User: The target is the flagellar export protein FliJ from Hyphomicrobiales: MTSRTDRLRQLVELQKQLKAIHEIRHAGLVREAAAAREEADALMAQSAEQSPVASVFADLYTRRIGAALVRKDEKDRLAREEAGRIASETARANIVRRYYQEALLQEERIAAEREALETITRQVTEK

The starting nanobody, numbered sequentially, is: EVQLVESGGGTVQPGGSLRLSCEVSGTSLFFLLMGWDRQAPGKQRELVATILLNGSTNYADSVKGRFAISRDKDKNTVYLEMNNLKPEDTAVYYCDVQGGVLDAGSFEESWGQGTQVTVSS

A model of the two together, with the target as the first chain:
Amino acid sequence: MTSRTDRLRQLVELQKQLKAIHEIRHAGLVREAAAAREEADALMAQSAEQSPVASVFADLYTRRIGAALVRKDEKDRLAREEAGRIASETARANIVRRYYQEALLQEERIAAEREALETITRQVTEK
Amino acid sequence: EVQLVESGGGTVQPGGSLRLSCEVSGTSLFFLLMGWDRQAPGKQRELVATILLNGSTNYADSVKGRFAISRDKDKNTVYLEMNNLKPEDTAVYYCDVQGGVLDAGSFEESWGQGTQVTVSS
Repeated sequence: MTSRTDRLRQLVELQKQLKAIHEIRHAGLVREAAAAREEADALMAQSAEQSPVASVFADLYTRRIGAALVRKDEKDRLAREEAGRIASETARANIVRRYYQEALLQEERIAAEREALETITRQVTEK
Repeated sequence: EVQLVESGGGTVQPGGSLRLSCEVSGTSLFFLLMGWDRQAPGKQRELVATILLNGSTNYADSVKGRFAISRDKDKNTVYLEMNNLKPEDTAVYYCDVQGGVLDAGSFEESWGQGTQVTVSS
């Protein structure tokens, strides 16, 4: 294996790791947005129960619902930013992977040509 | 434009040591992979050692345990410490960088002019 092909293999593996970092961050942000939405929904349900506690603390429920929805929107925005980074890393990784696959194919062609020549040479010298 | 300047080559007796340096300069200094190749007269260029941005290192089997690659994160400089040198290590050693600038979608490869290492008794 040539030095360039080995370096390209190493870059392909590194680029997979870089993309995975952003995928993990993205998944975490999506989960946090979902958790914030579930919190808002639960608070809305509690506020609607018409209990003495809900009546006394109506302003608190309103503020907490609002805060949860703001946090959901913030996590959604950050998740979209990570999705953009995943797209950029995917494009970069595809470029390196294409160069690596082309280098492997060229080495396979060269090896096959050398083996065919060695076979012809052996046949000629066996006379 | 990326420029690579190798230094530290020379002549040494078998069992000796040398330290190669490669300073990489240009307007953007972010590289994913840096490393060293070598080429002896009449032989194909071969990989000696690589170091990736995440700190991973790789070595040719013929140099494992004798050579160590490192990089200076602040100066974009890569080093090759060569110990217990043997006559078969005689070659021109080239510094290589890959990965290009921070701009996504860009892929660049650059090589230095090389530095001669000679191991002779």

Advisor: Every structure and effect on binding here is a computed prediction, not a measurement.

User: The first mutant changes glycine 100 to leucine and phenylalanine 107 to leucine in CDR3. Gly100 has no steady contact, while Phe107 touches target Leu8, Leu11, Val96 and Tyr99. Will the binder engage more strongly?

Advisor: Yes, more strongly, as predicted, making this the running best. Leu100 reaches target Arg92 and Ile95. Leu107 keeps Leu11 and Tyr99, adding a backbone hydrogen bond to the latter. The new nonpolar contact at 100 may outweigh the lost ring.

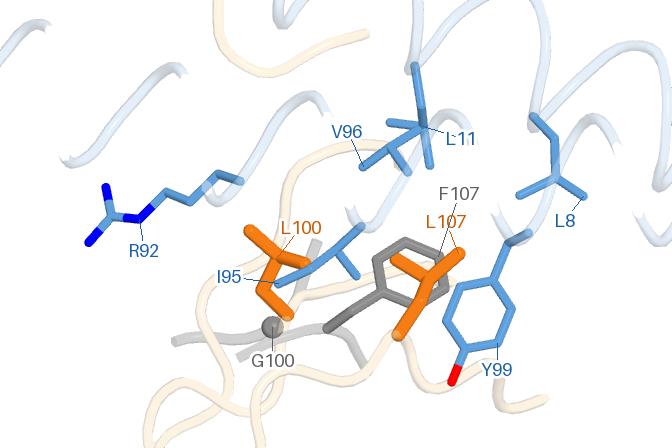
Glycine 100 and phenylalanine 107 to leucine (old gray, new orange), with target Leu11, Arg92, Ile95 and Tyr99 (blue). Dashes in these pictures mark polar contacts in a single prediction; the text counts only contacts that most of the models share.

User: Do leucine 32 to phenylalanine in CDR1 and leucine 52 to asparagine in CDR2 cost anything? Leu32 touches target Leu11 and Leu14, and Leu52 touches target Gln10 and Leu14.

Advisor: No, the mutant gains predicted binding and becomes the running best. Phe32 spans target Leu14, Leu18 and Arg92, while Asn52 retains only Leu14. Binder Leu102 picks up target Ser88 and Ala91, so broader coverage may explain the gain.

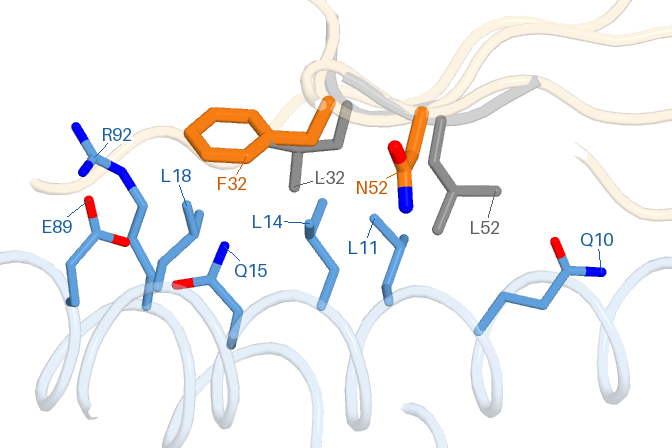
Leucine 32 to phenylalanine and leucine 52 to asparagine, with target Gln10, Leu14, Leu18 and Arg92.

User: Any benefit from glutamine 98 to tyrosine and serine 106 to threonine, both in CDR3? Gln98 rests against target Arg7 and Leu11, and Ser106 grazes target Ile95 and Tyr99.

Advisor: None. The pair is a large predicted liability. No reliable complex emerges, so contacts cannot explain why.

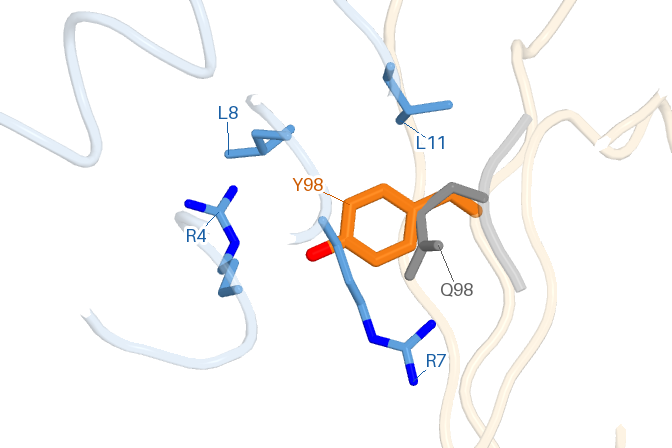
Glutamine 98 to tyrosine, with target Arg7 and Leu11.

User: Take threonine 50 to tyrosine, leucine 100 to aspartate, valine 101 to methionine and leucine 107 to tryptophan. On the target, Thr50 touches Arg7 and hydrogen-bonds to Gln10; Leu100 touches Gln15, Arg92, Ile95 and Val96; Val101 brushes Ile95; and Leu107 meets Leu8 and Tyr99. Does this favour binding or disfavour it?

Advisor: The prediction strongly disfavours it and leaves the binder's placement uncertain. Putting a charge beside target Ile95 and Val96 could be costly, but no mutation is isolated.

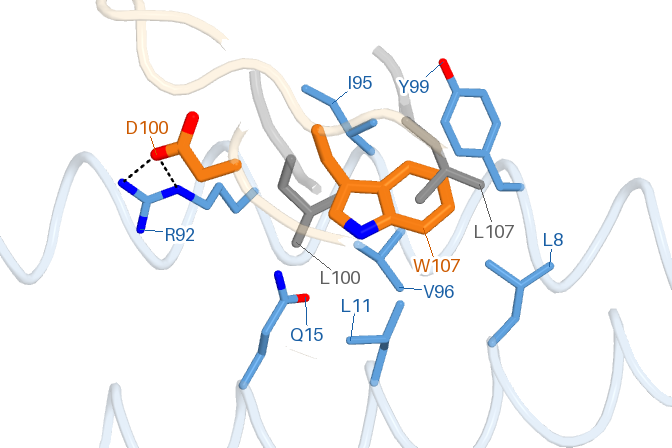
Leucine 107 to tryptophan and leucine 100 to aspartate, with target Leu8, Ile95, Val96 and Tyr99.

User: Next come phenylalanine 32 to arginine, asparagine 54 to leucine, serine 56 to asparagine and leucine 100 to isoleucine. Phe32 and Leu100 both touch target Arg92, Asn54 skims target Leu14, Gln17 and Leu18, and Ser56 has no steady partner. Will engagement be stronger?

Advisor: Yes, it is predicted to be, and this becomes the running best. Arg32 forms a salt bridge with target Glu89 and a hydrogen bond with Gln15, despite the like charge of Arg92 nearby. Leu54 covers target Leu14, Gln17, Leu18 and Ile21, Asn56 hydrogen-bonds to Gln17, and Ile100 loses Val96. Charge pairing and hydrophobic burial plausibly both contribute.

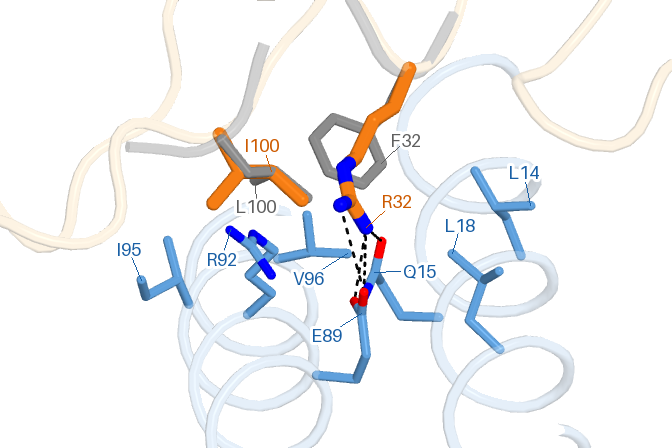
Phenylalanine 32 to arginine and leucine 100 to isoleucine, with target Gln15, Glu89, Arg92 and Ile95.

User: Is there a cost to leucine 29 to isoleucine, leucine 53 to isoleucine, isoleucine 100 to leucine and serine 106 to arginine? Leu29 has no steady contact. On the target, Leu53 touches Leu14 and Leu18, Ile100 touches Gln15, Arg92 and Ile95, and Ser106 skirts Ile95 and Tyr99.

Advisor: No cost; predicted binding holds, and the running best stays. Ile53 loses target Leu18, Leu100 regains Val96, and the other two remain peripheral. The conservative swaps probably preserve similar packing.

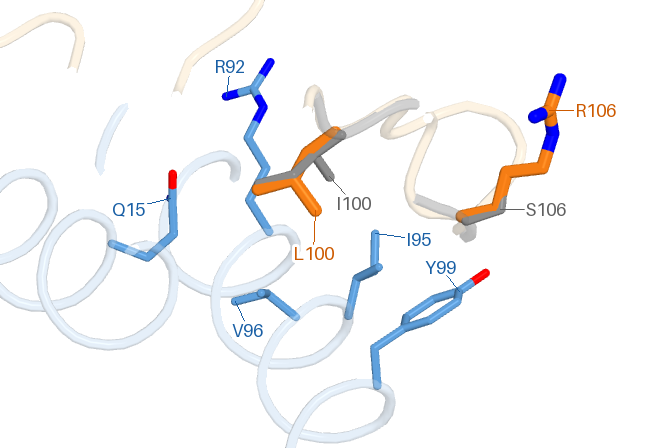
Isoleucine 100 to leucine and serine 106 to arginine, with target Arg92, Ile95, Val96 and Tyr99.

User: Any benefit from arginine 32 to tyrosine, glycine 35 to glutamine, asparagine 52 to arginine and leucine 54 to isoleucine? Arg32 pairs with target Glu89, Gly35 just reaches target Arg7, and Asn52 and Leu54 share target Leu14.

Advisor: None. Predicted binding falls sharply, without a trustworthy arrangement. Tyrosine cannot keep the salt bridge, and glutamine may crowd the space glycine leaves, but the cause is unresolved.

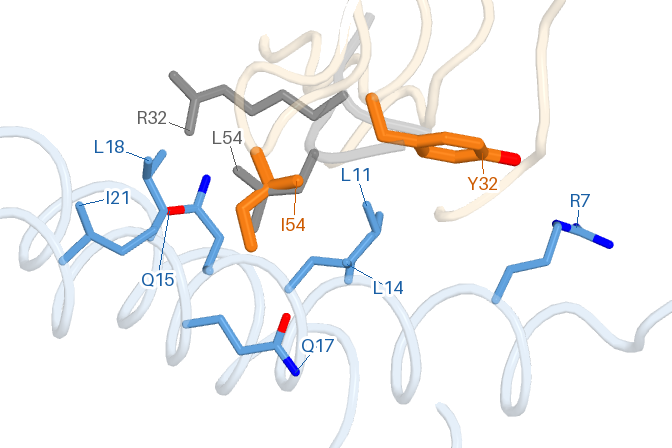
Arginine 32 to tyrosine and leucine 54 to isoleucine, with target Leu14, Gln15, Leu18 and Ile21.

User: Is binding favoured by arginine 32 to tyrosine, leucine 33 to lysine, leucine 54 to aspartate and leucine 102 to tyrosine? On the target, Arg32 binds Gln15 and Glu89, Leu33 touches Arg7 and Leu11, Leu54 covers the Leu18 patch, and Leu102 touches Ser88, Ala91 and Arg92.

Advisor: It is heavily disfavoured in the prediction, which finds no dependable fit. Charges at 33 and 54 likely suit the target's leucines poorly, though the other mutations may contribute.

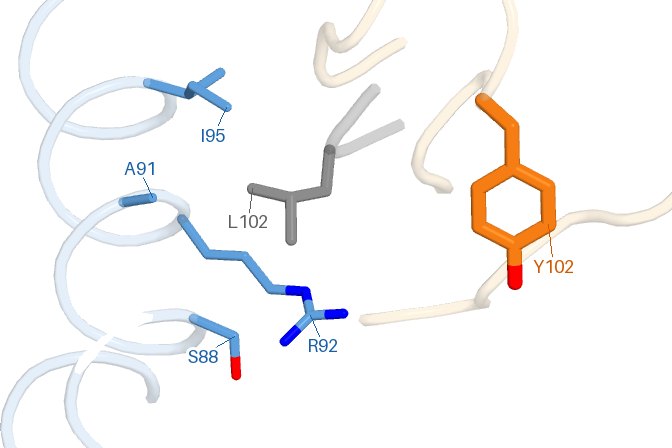
Leucine 102 to tyrosine, laid onto the earlier design's pose, with target Ser88, Ala91 and Arg92.

User: Will glutamine 98 to isoleucine and leucine 102 to arginine strengthen engagement? Gln98 meets target Arg7 and Leu11, and Leu102 meets target Ser88, Ala91 and Arg92.

Advisor: No, it is expected to bind about as strongly, so neither is kept. Ile98 touches only target Leu11. Arg102 keeps the old contacts, adds Ile95 and hydrogen-bonds to Ser88, but repulsion from target Arg92 may offset that.

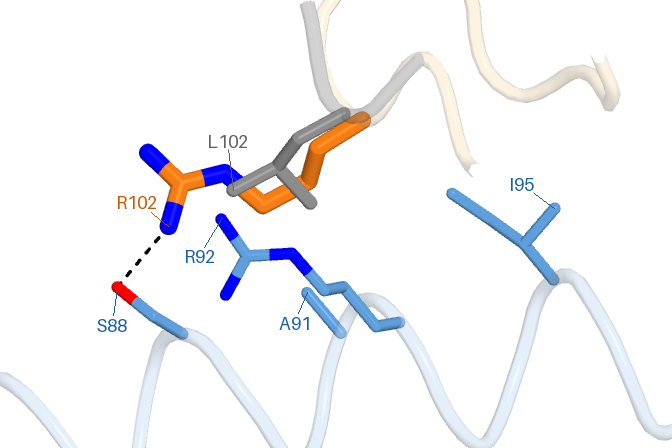
Leucine 102 to arginine, with target Ser88, Ala91, Arg92 and Ile95.

User: Do asparagine 58 to tryptophan, glutamine 98 to glutamate, leucine 102 to tryptophan and glutamate 109 to aspartate cost anything? On the target, Asn58 touches Gln10, Gln98 touches Arg7 and Leu11, Leu102 lies by Ala91, and Glu109 forms a salt bridge with Arg4.

Advisor: Yes, predicted binding is lost, even though Glu98 and Asp109 both add salt bridges to target Arg7. Trp58 still touches Gln10, while Trp102 loses Ser88 and Ala91. Since binder Asp37 and Asp96 already pair with that arginine, more acids may add little.

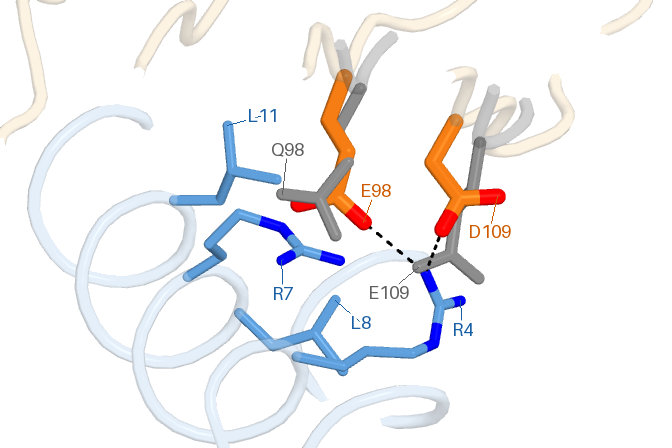
Glutamine 98 to glutamate and glutamate 109 to aspartate, with target Arg4 and Arg7.

User: Any benefit from glutamine 98 to tryptophan and serine 106 to tyrosine? Gln98 contacts target Arg7 and Leu11, and Ser106 only brushes target Ile95 and Tyr99.

Advisor: No predicted benefit, no harm, and the running best stands. Trp98 adds target Arg4 and Leu8, while Tyr106 stays marginal. Bulk alone therefore seems unlikely to explain the earlier result with Tyr98.

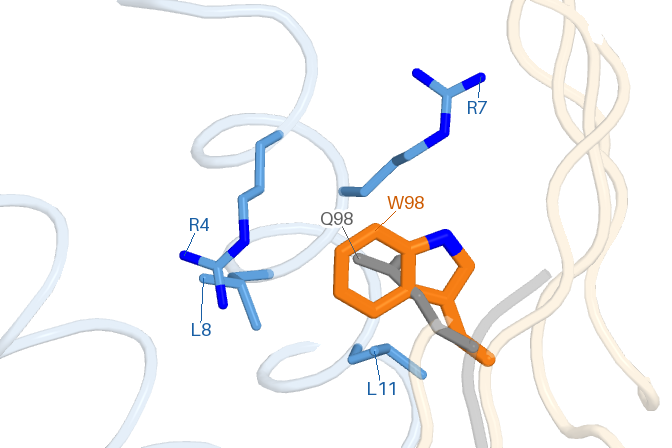
Glutamine 98 to tryptophan, with target Arg4, Arg7, Leu8 and Leu11.

User: Consider arginine 32 to leucine, leucine 54 to asparagine, glutamine 98 to leucine and isoleucine 100 to leucine. On the target, Arg32 pairs with Glu89, Leu54 covers the Leu18 patch, Gln98 meets Arg7 and Leu11, and Ile100 lies against Ile95. Favoured or disfavoured?

Advisor: Strongly disfavoured, with no convincing complex predicted. Giving up the salt bridge and hydrophobic cover may hurt. Yet Leu32, Asn54 and Leu100 coexist in the first mutant, so context or Leu98 may matter too.

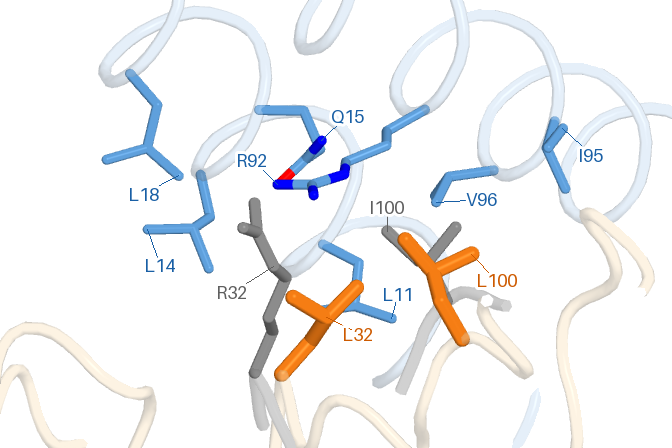
Arginine 32 and isoleucine 100 to leucine, with target Leu14, Gln15, Arg92 and Ile95.

User: Will leucine 53 to phenylalanine and glycine 105 to leucine strengthen engagement? Leu53 touches target Leu14 and Leu18, and the Gly105 backbone hydrogen-bonds to target Arg98.

Advisor: No, the modelled binding is weaker. Phe53 keeps the same partners, while Leu105 trades the hydrogen bond for contact with target Ile95. Binder Arg32 also loses its bonds to target Gln15 and Glu89. These polar losses may explain the decline.

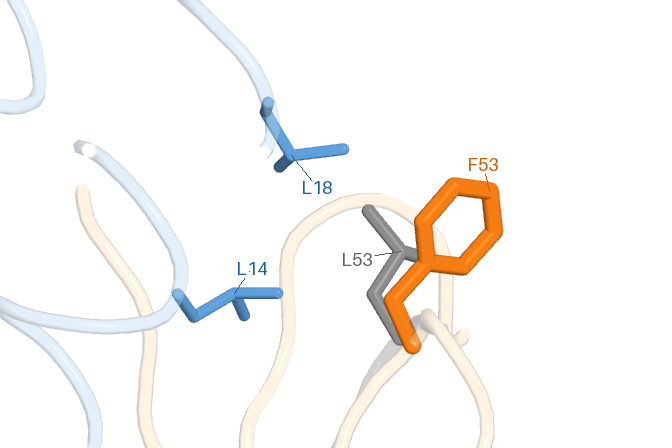
Leucine 53 to phenylalanine, with target Leu14 and Leu18.

User: Is there a cost to leucine 33, asparagine 58 and leucine 107 to phenylalanine, plus serine 106 to glutamine? On the target, Leu33 touches Arg7 and Leu11, Asn58 touches Gln10, Leu107 makes a backbone hydrogen bond to Tyr99, and Ser106 grazes Tyr99.

Advisor: Yes, a large predicted loss. Phe33 leaves target Arg7 for Gln10, Leu11 and Leu14, and Phe107 adds Leu8 and Leu11 but drops the hydrogen bond. Phe58 and Gln106 change little. Binder Thr50 and Asp96 also lose interactions with target Arg7, suggesting that the rings disturb the fit there.

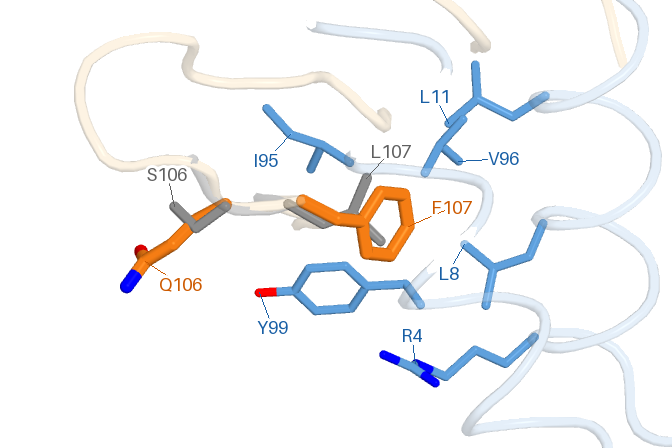
Leucine 107 to phenylalanine and serine 106 to glutamine, with target Leu8, Leu11 and Tyr99.

User: Any benefit from leucine 33 to glycine and glutamate 109 to serine? Leu33 rests on target Arg7 and Leu11, and Glu109 pairs with target Arg4.

Advisor: None. It is a major predicted liability, with no settled binding position. Removing both nonpolar packing and a salt bridge is the likely cause.

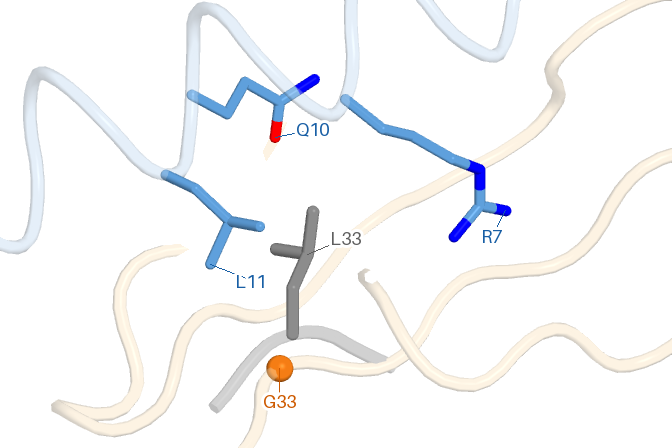
Leucine 33 to glycine, laid onto the earlier design's pose, with target Arg7, Gln10 and Leu11.

User: Which design is best overall, and what does this target want?

Advisor: The fifth mutant, carrying Arg32, Asn52, Leu54, Asn56, Ile100 and Leu107, is predicted to bind far better than the start: EVQLVESGGGTVQPGGSLRLSCEVSGTSLFFRLMGWDRQAPGKQRELVATINLLGNTNYADSVKGRFAISRDKDKNTVYLEMNNLKPEDTAVYYCDVQGIVLDAGSLEESWGQGTQVTVSS

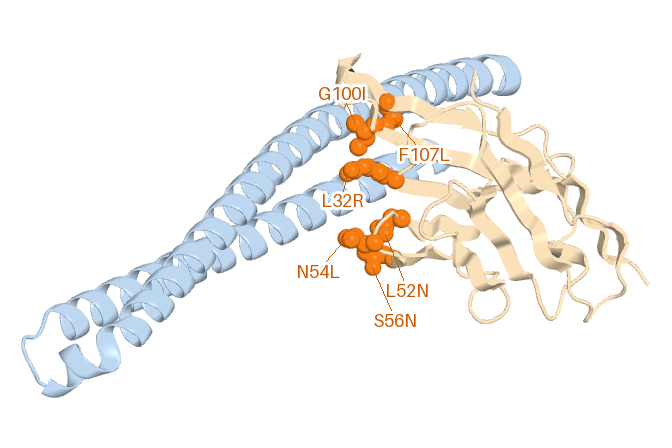
The whole final complex, with the target pale blue, the binder pale orange and the changed side chains as orange spheres.

The predictions favour complementary charges on the binder: Asp37 and Asp96 for target Arg7, Glu109 for target Arg4, and Arg32 for target Glu89. They favour aliphatic side chains at binder positions 33, 53, 54 and 100, covering target Leu11, Leu14, Leu18, Ile21 and Ile95. Binder Thr50 and Asn56 supply hydrogen bonds to target Gln10 and Gln17, while the Gly105 and Leu107 backbones bond to target Arg98 and Tyr99.

Binder positions 98 and 106 accept several side chains, though not every combination. The predictions argue against replacing Leu33, putting acids at 54 or 100, or adding rings at the expense of hydrogen bonds. Because mutations come in groups, these individual preferences remain inferences.